# Reading the interface of a ParE minibinder, edit by edit

The binder covered a largely helical face of ParE, the toxin of the Nitrosospira type II toxin-antitoxin system parDE. This surface had a hydrophobic middle bordered by polar and charged side chains. All structures and outcomes below were computed, not measured at the bench.

Target sequence: MEGRAASACALIVTLQAFNDVAQARDWYEKQRPGLGNDFISKVEEALEMIESNPLLYPALVKDARRANMKRFPYGIWFKVEEVPVVIACLHHRRNPTVIKGRTP

Starting 68-residue minibinder: MDDFFNSLSPKAQEKLKELLKAMVEALEEAARNGGSSRERRELFRKLMDERAAAYREIKEDEEEEKRQ

Modelled complex:
Amino acid sequence: MEGRAASACALIVTLQAFNDVAQARDWYEKQRPGLGNDFISKVEEALEMIESNPLLYPALVKDARRANMKRFPYGIWFKVEEVPVVIACLHHRRNPTVIKGRTP
Amino acid sequence: MDDFFNSLSPKAQEKLKELLKAMVEALEEAARNGGSSRERRELFRKLMDERAAAYREIKEDEEEEKRQ
């Protein structure tokens, strides 16, 4: 009997979340050349972790869950539908009520 | 950050919005078609780079138009 299928759950990124990441990347790149790419690398790491273990993250605002990024004060917000759906990438100082207006 | 998008002309905002929508649709299609995790992350990175380049071009075009 073969082992369990390796299932990396494919995740989806909404337009608003994509734009959140892009804006943060642009801001960091203005601070120092290369810092925006460092930011993207940490986003990619967080996306892989969410994809692998989405239910590891507790729901914090209604059904929205957050994965904290390493090294940067941002959280990747997502909801679990049939697959994880990333709905925001927000600086920790932002009021999380913004999440309530974000839908998959 | 939102200030940069909101500072663009309505025409430039629409152009960028359409581009971003197409990029997100490409990511969704890749997820639906079951590409490897690596391939999806490479596409994500590529689209971030393309968005940054397009954003710079749109801003430069608008600033040149203001000087004319």

Binder helix 1 gathered L20, M23, V24 and L27 around target F18. Helix 2 laid F44, L47 and M48 on the same hydrophobic patch, while its R40, R41, R45, D49 and R51 formed salt bridges around the rim. Each trial edited the best design so far, which I'll call the incumbent. Edits always refer to binder residues.

## Trial 1: V24R and A31Y

V24->R + A31->Y was predicted to destabilize the complex severely. In helix 1, V24 had nestled against target T14, L15 and F18, while A31 only grazed target A10 and L11. The variant could not be placed reliably. A long, charged arginine plausibly fitted badly in valine's greasy seat, though the bulky tyrosine may have contributed.

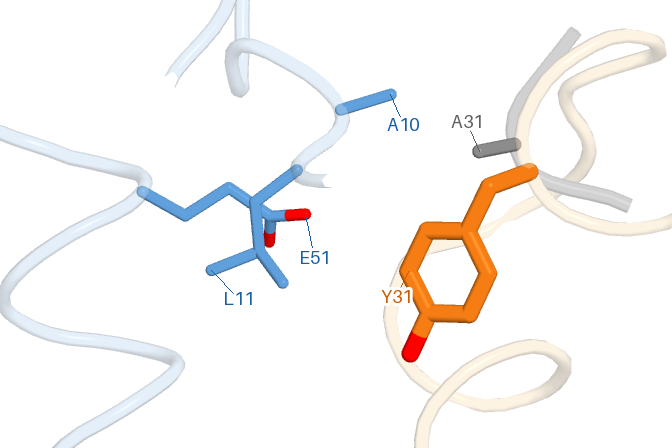
A31->Y overlaid on the earlier pose near target A10, L11 and E51, with the old side chain gray, the new one orange and target residues blue. Here and below, any dashes link polar atoms that lie close in one sampled model; the text follows the consensus of the predictions, so the two can differ.

## Trial 2: K21A and D49Y

Predicted binding with K21->A + D49->Y worsened. D49 in helix 2 had formed a salt bridge with target R25, whereas tyrosine merely brushed target R25 and N37. In helix 1, alanine gave up a marginal touch on target L15. I suspect the lost charge pair mattered more, but the edits were not separated.

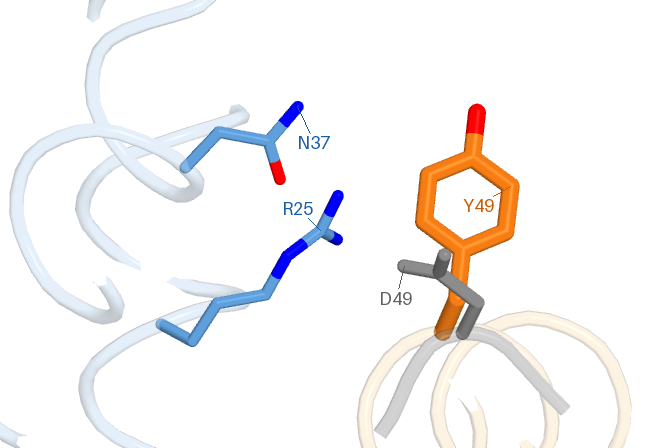
D49->Y beside target R25 and N37.

## Trial 3: F4M, L20K, M48F and R51K

The binder with F4->M + L20->K + M48->F + R51->K was predicted to underperform the incumbent badly. Loop residue F4 had no stable contact, but the other three had all touched target F18. M48 had also covered target V21, A22 and I40, and R51 had bonded to target N19 and D26. No dependable pose emerged, so crowding by a rigid ring at 48 remained just one possibility.

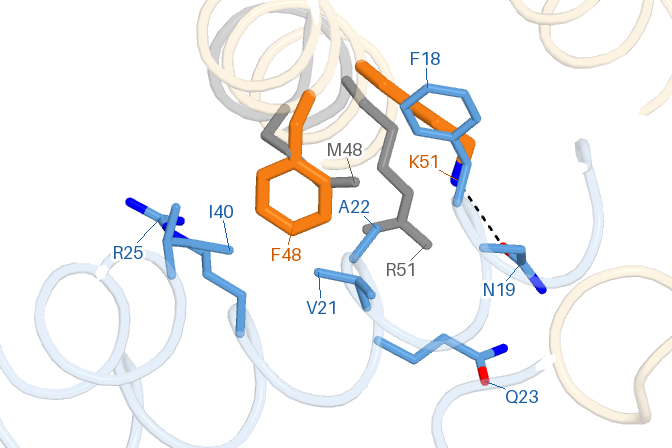
M48->F + R51->K among target F18, N19, V21, A22 and I40.

## Trial 4: L20Y and R41K

The computed effect of L20->Y + R41->K on binding was strongly negative. L20 had leaned on target F18, and R41 had lain against target E44 while pairing with target E51. Lysine preserved the charge, which made tyrosine's bulk my first suspect, though there was no trustworthy structure to check.

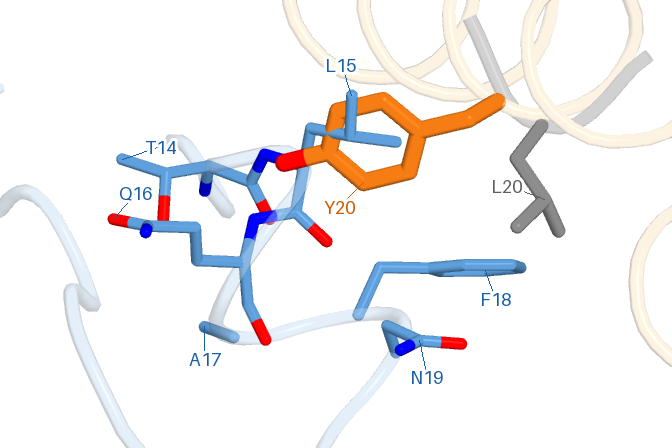
L20->Y overlaid on the earlier pose near target L15, F18 and N19.

## Trial 5: D2H and R45I

I'd call D2->H + R45->I a heavy loser for predicted binding. Loop residue D2 had only skimmed target Q23. R45 in helix 2 had rested on target I40, hydrogen-bonded to target S41 and paired with target E44. Isoleucine could supply neither polar interaction, a likely reason the variant found no convincing placement.

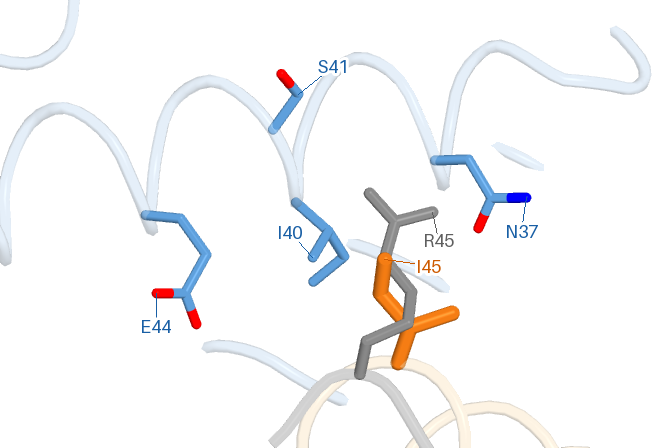
R45->I with target N37, I40, S41 and E44.

## Trial 6: M1Y, D2N, F44Y and R45N

The modelled grip of the M1->Y + D2->N + F44->Y + R45->N variant loosened drastically. The two loop residues had hardly reached target Q23, but F44 had sat among target F18, V21, V43 and L47. Burying a hydroxyl there would probably be costly, and asparagine could not replace the salt bridge of R45. The new contacts were too uncertain to read.

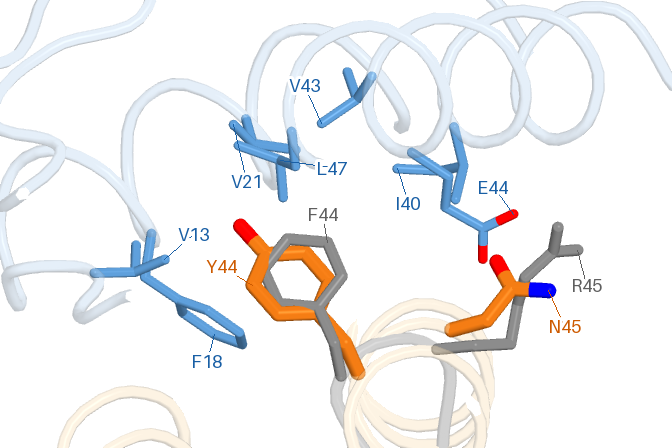
F44->Y + R45->N near target F18, V21, I40, V43, E44 and L47.

## Trial 7: R40E and M48Q

R40->E + M48->Q greatly destabilized the modelled complex, leaving no reliable pose. Both helix 2 edits looked mismatched. Glutamate put a negative charge where R40 had paired with target E51, and glutamine brought a polar amide to methionine's hydrophobic site. Either could have done the damage.

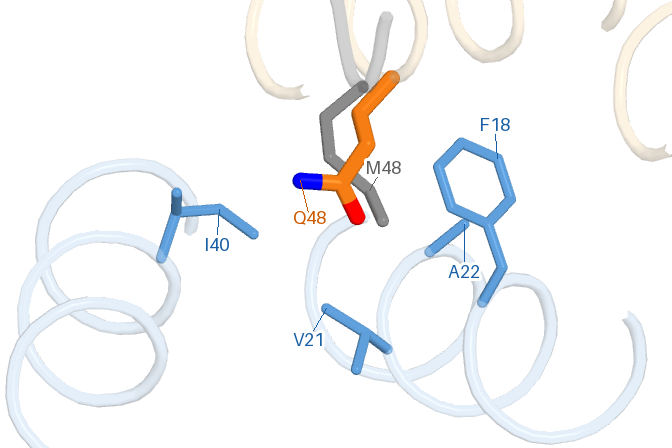
M48->Q overlaid on the earlier pose against target F18, V21, A22 and I40.

## Trial 8: F44Q and M48F

Computed binding with F44->Q + M48->F worsened sharply. These residues, a helical turn apart, had together covered much of the target's hydrophobic middle. The variant's placement was unresolved, but adding a ring at 48 evidently did not make up for removing one at 44.

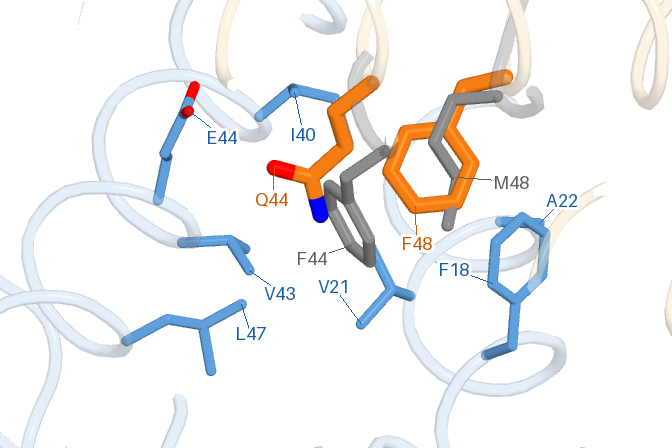
F44->Q + M48->F facing target F18, V21, I40, V43 and L47.

## Trial 9: L20Q and R41L

The binder with L20->Q + R41->L was predicted to outbind the incumbent by a wide margin. Q20 stayed against target F18 and added a hydrogen bond to target N19. L41 surrendered the salt bridge to target E51 but lay against target E44, L47 and E48, while binder F44 lost contact with target F18.

Glutamine apparently suited the boundary between greasy and polar surface, and leucine could exploit the nonpolar stems of the glutamates. Neither edit was isolated, and both were carried forward.

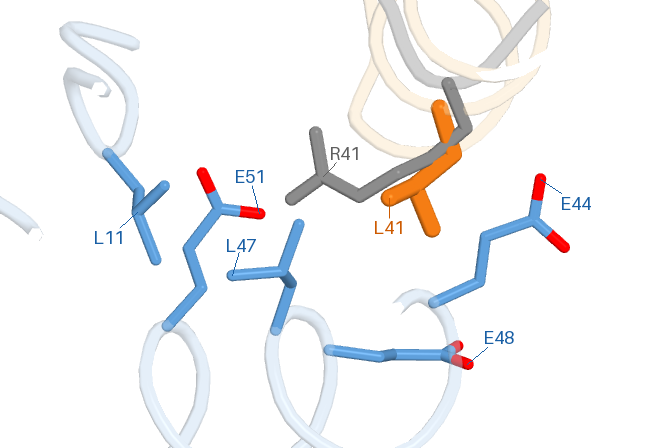
R41->L among target L11, E44, L47, E48 and E51.

## Trial 10: M1G, D3G, R32E and R51H

The predicted effect of M1->G + D3->G + R32->E + R51->H on binding was roughly neutral. G1 lost methionine's contacts with target A24, W27 and Y74, G3 grazed target Q23, and binder F4 settled onto target A22 and Q23. H51 traded the salt bridge to target D26 for contact with target F18. Position 32 in helix 1 stayed uninvolved. Gains and losses perhaps cancelled, and the incumbent remained.

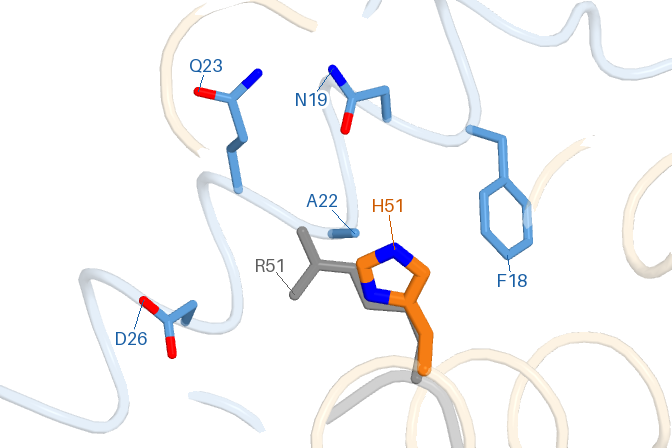
R51->H near target F18, N19, A22 and D26.

## Trial 11: E28M and A31K

I'd call E28->M + A31->K a loser for computed binding. In helix 1, M28 touched target I12 as glutamate had, and K31 reached target A10 and I12. Binder D2 even gained a salt bridge with target R94. The contacts did not explain the decline.

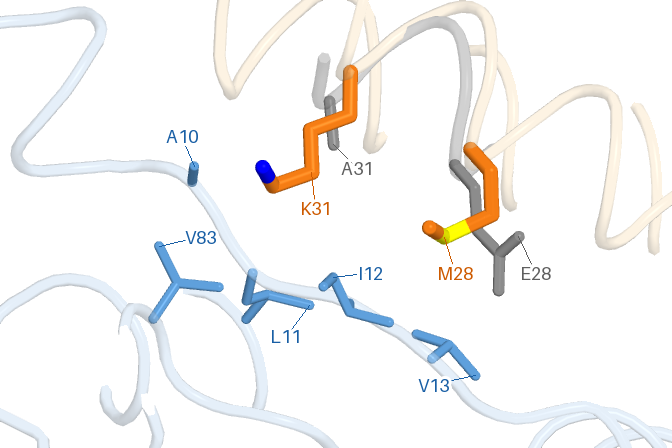
E28->M + A31->K alongside target A10, L11 and I12.

## Trial 12: K21M and S37N

The predicted grip of the K21->M + S37->N variant loosened greatly. M21 in helix 1 sat more fully on target L15 than lysine had, and N37 in helix 2 retained serine's hydrogen bond to target E51. Nothing in those contacts accounted for so large a loss.

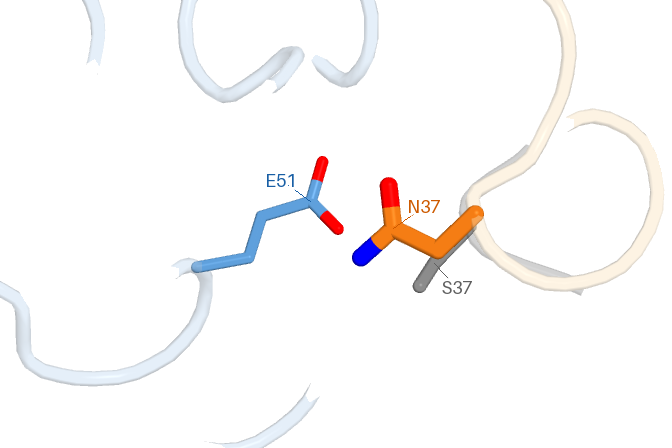
S37->N next to target E51.

## Trial 13: M1G and F5Y

M1->G + F5->Y stabilized the modelled complex. In the N-terminal loop, G1 abandoned methionine's contacts with target A24, W27 and Y74 and just brushed target R94. Neither ring at position 5 engaged the target consistently, so the contacts left the gain unexplained. Both edits joined the incumbent.

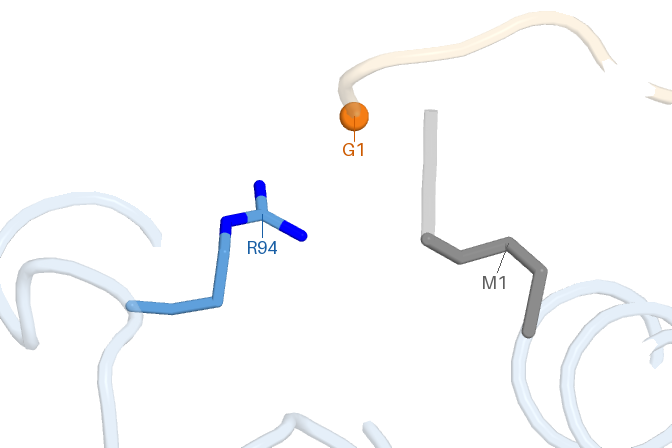
M1->G near target R94, with the old binder overlaid on the new pose.

## Trial 14: N33A and A52H

Predicted binding with N33->A + A52->H held about level. Position 33 in helix 1 had no lasting contact either way. In helix 2, A52 had scarcely reached the target, whereas histidine lay against target R25 and E29 and hydrogen-bonded to target D26. The cost of stripping water from polar groups may have offset the gain. Neither edit was kept.

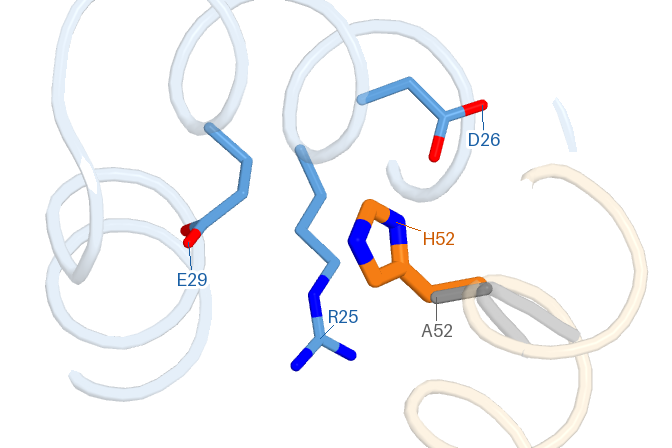
A52->H with target R25, D26 and E29.

## Trial 15: R40L and L47F

The binder with R40->L + L47->F underperformed the incumbent in predicted binding. L40 lost the salt bridge to target E51 and only skimmed target A10 and L11. Farther along helix 2, F47 met target F18 as leucine had. Unlike L41, this leucine found little packing to replace its charge pair, which may explain the drop.

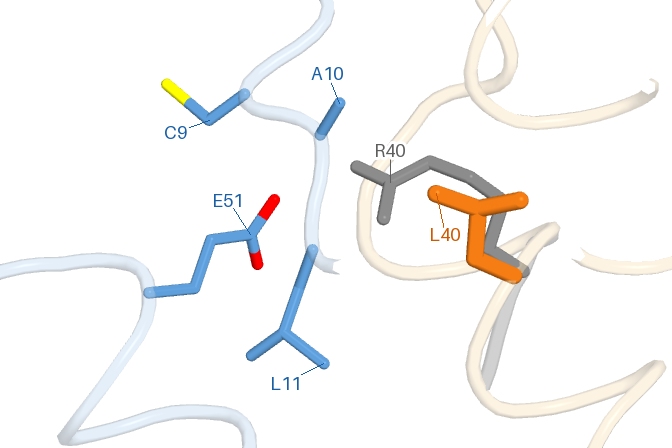
R40->L beside target C9, A10, L11 and E51.

## Trial 16: G1V and M48W

The modelled effect of G1->V + M48->W on binding was strongly negative. V1 made no persistent contact. W48 still covered target F18, V21, A22 and I40, but binder L41 came off target L47, binder L47 came off target F18, and binder R45 lost its hydrogen bond to target S41. I'd infer that the large indole wedged helix 2 out of position.

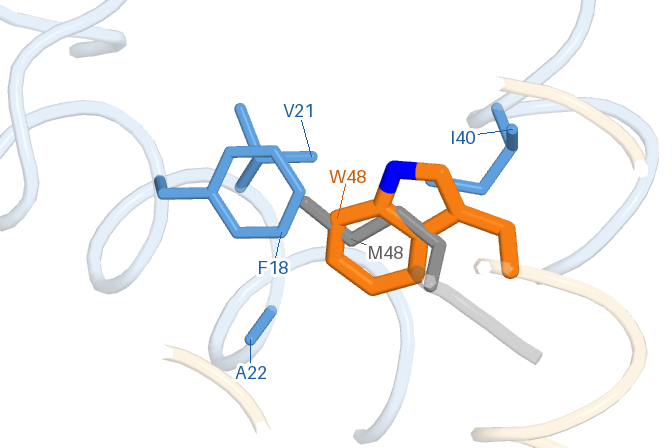
M48->W against target F18, V21, A22 and I40.

## Trial 17: Y5F, F44W, R51Q and A52M

I'd call Y5->F + F44->W + R51->Q + A52->M a major loser for predicted binding. Positions 5 and 52 had made little or no contact, while F44 had sat on target V43 and L47, and R51 had paired with target D26. Tryptophan may have overfilled its site, but without a credible pose I could not apportion blame.

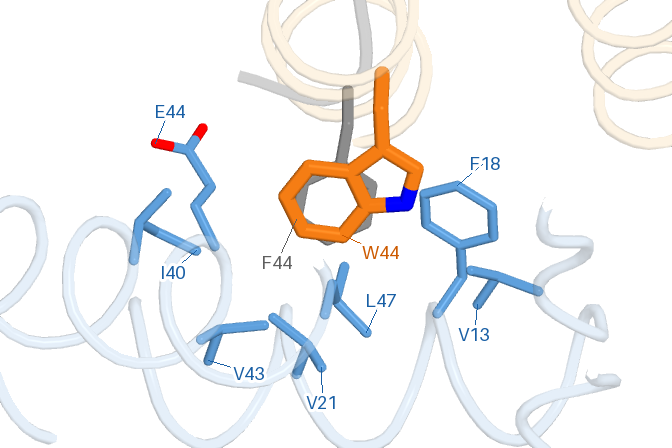
F44->W among target F18, V21, I40, V43 and L47.

## Trial 18: D2P, D3G, R51H and A52H

The computed grip of the D2->P + D3->G + R51->H + A52->H variant tightened. In the loop, previously unengaged positions found partners: P2 met target R94, the backbones of G3 and F4 hydrogen-bonded to target Q23, and Y5 bonded to the backbone of target A22. H51 exchanged its predecessor's salt bridge for contact with target F18 and a hydrogen bond to target R25. H52 bonded to target D26 and lay against target R25 and E29.

Each histidine had appeared in a neutral trial, so they may have cooperated here, or proline and glycine may have reshaped the loop. All four edits were kept.

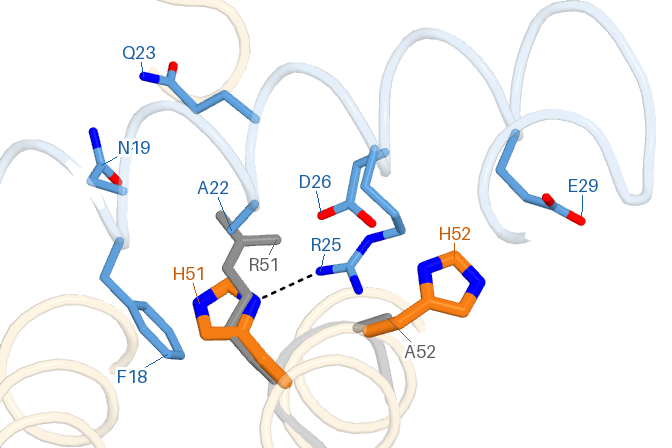
R51->H + A52->H near target F18, A22, R25, D26 and E29.

## What this target wants from a binder

The best design carried M1->G + D2->P + D3->G + F5->Y + L20->Q + R41->L + R51->H + A52->H. It had a confidently modelled interface and was predicted to bind far better than the start.

Final sequence: GPGFYNSLSPKAQEKLKELQKAMVEALEEAARNGGSSRERLELFRKLMDEHHAAYREIKEDEEEEKRQ

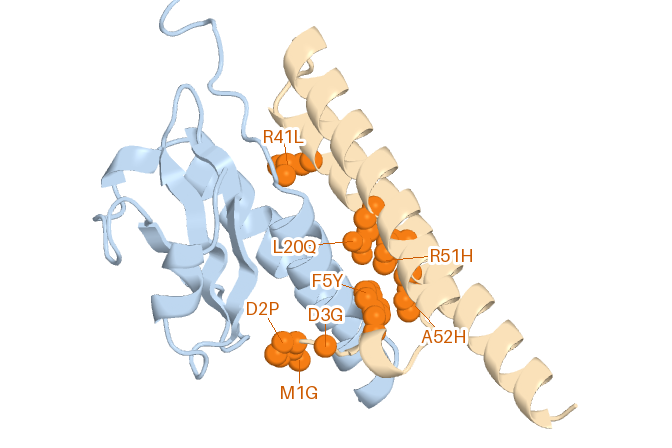
The whole final complex, with the target pale blue, the binder pale orange and side chains that differ from the start as orange spheres.

The predictions favored a closely fitted hydrophobic core: binder M23, V24 and L27 around target F18, binder F44 on target V43 and L47, and a flexible methionine at 48. Every variant that changed 44 or 48 fared much worse, though always with other edits aboard.

Around that core, they favored glutamine at binder position 20 together with leucine at 41, arginines at 40 and 45 facing target E51 and E44, and retention of aspartate at 49. Near target Q23 to E29, they favored histidines at binder positions 51 and 52, combined with an N-terminal loop offering backbone hydrogen bonds and a tyrosine.

The changes they argued against were bulkier or more polar side chains at 44 and 48, charge at 24, and removing a salt bridge without gaining packing or hydrogen bonds in return.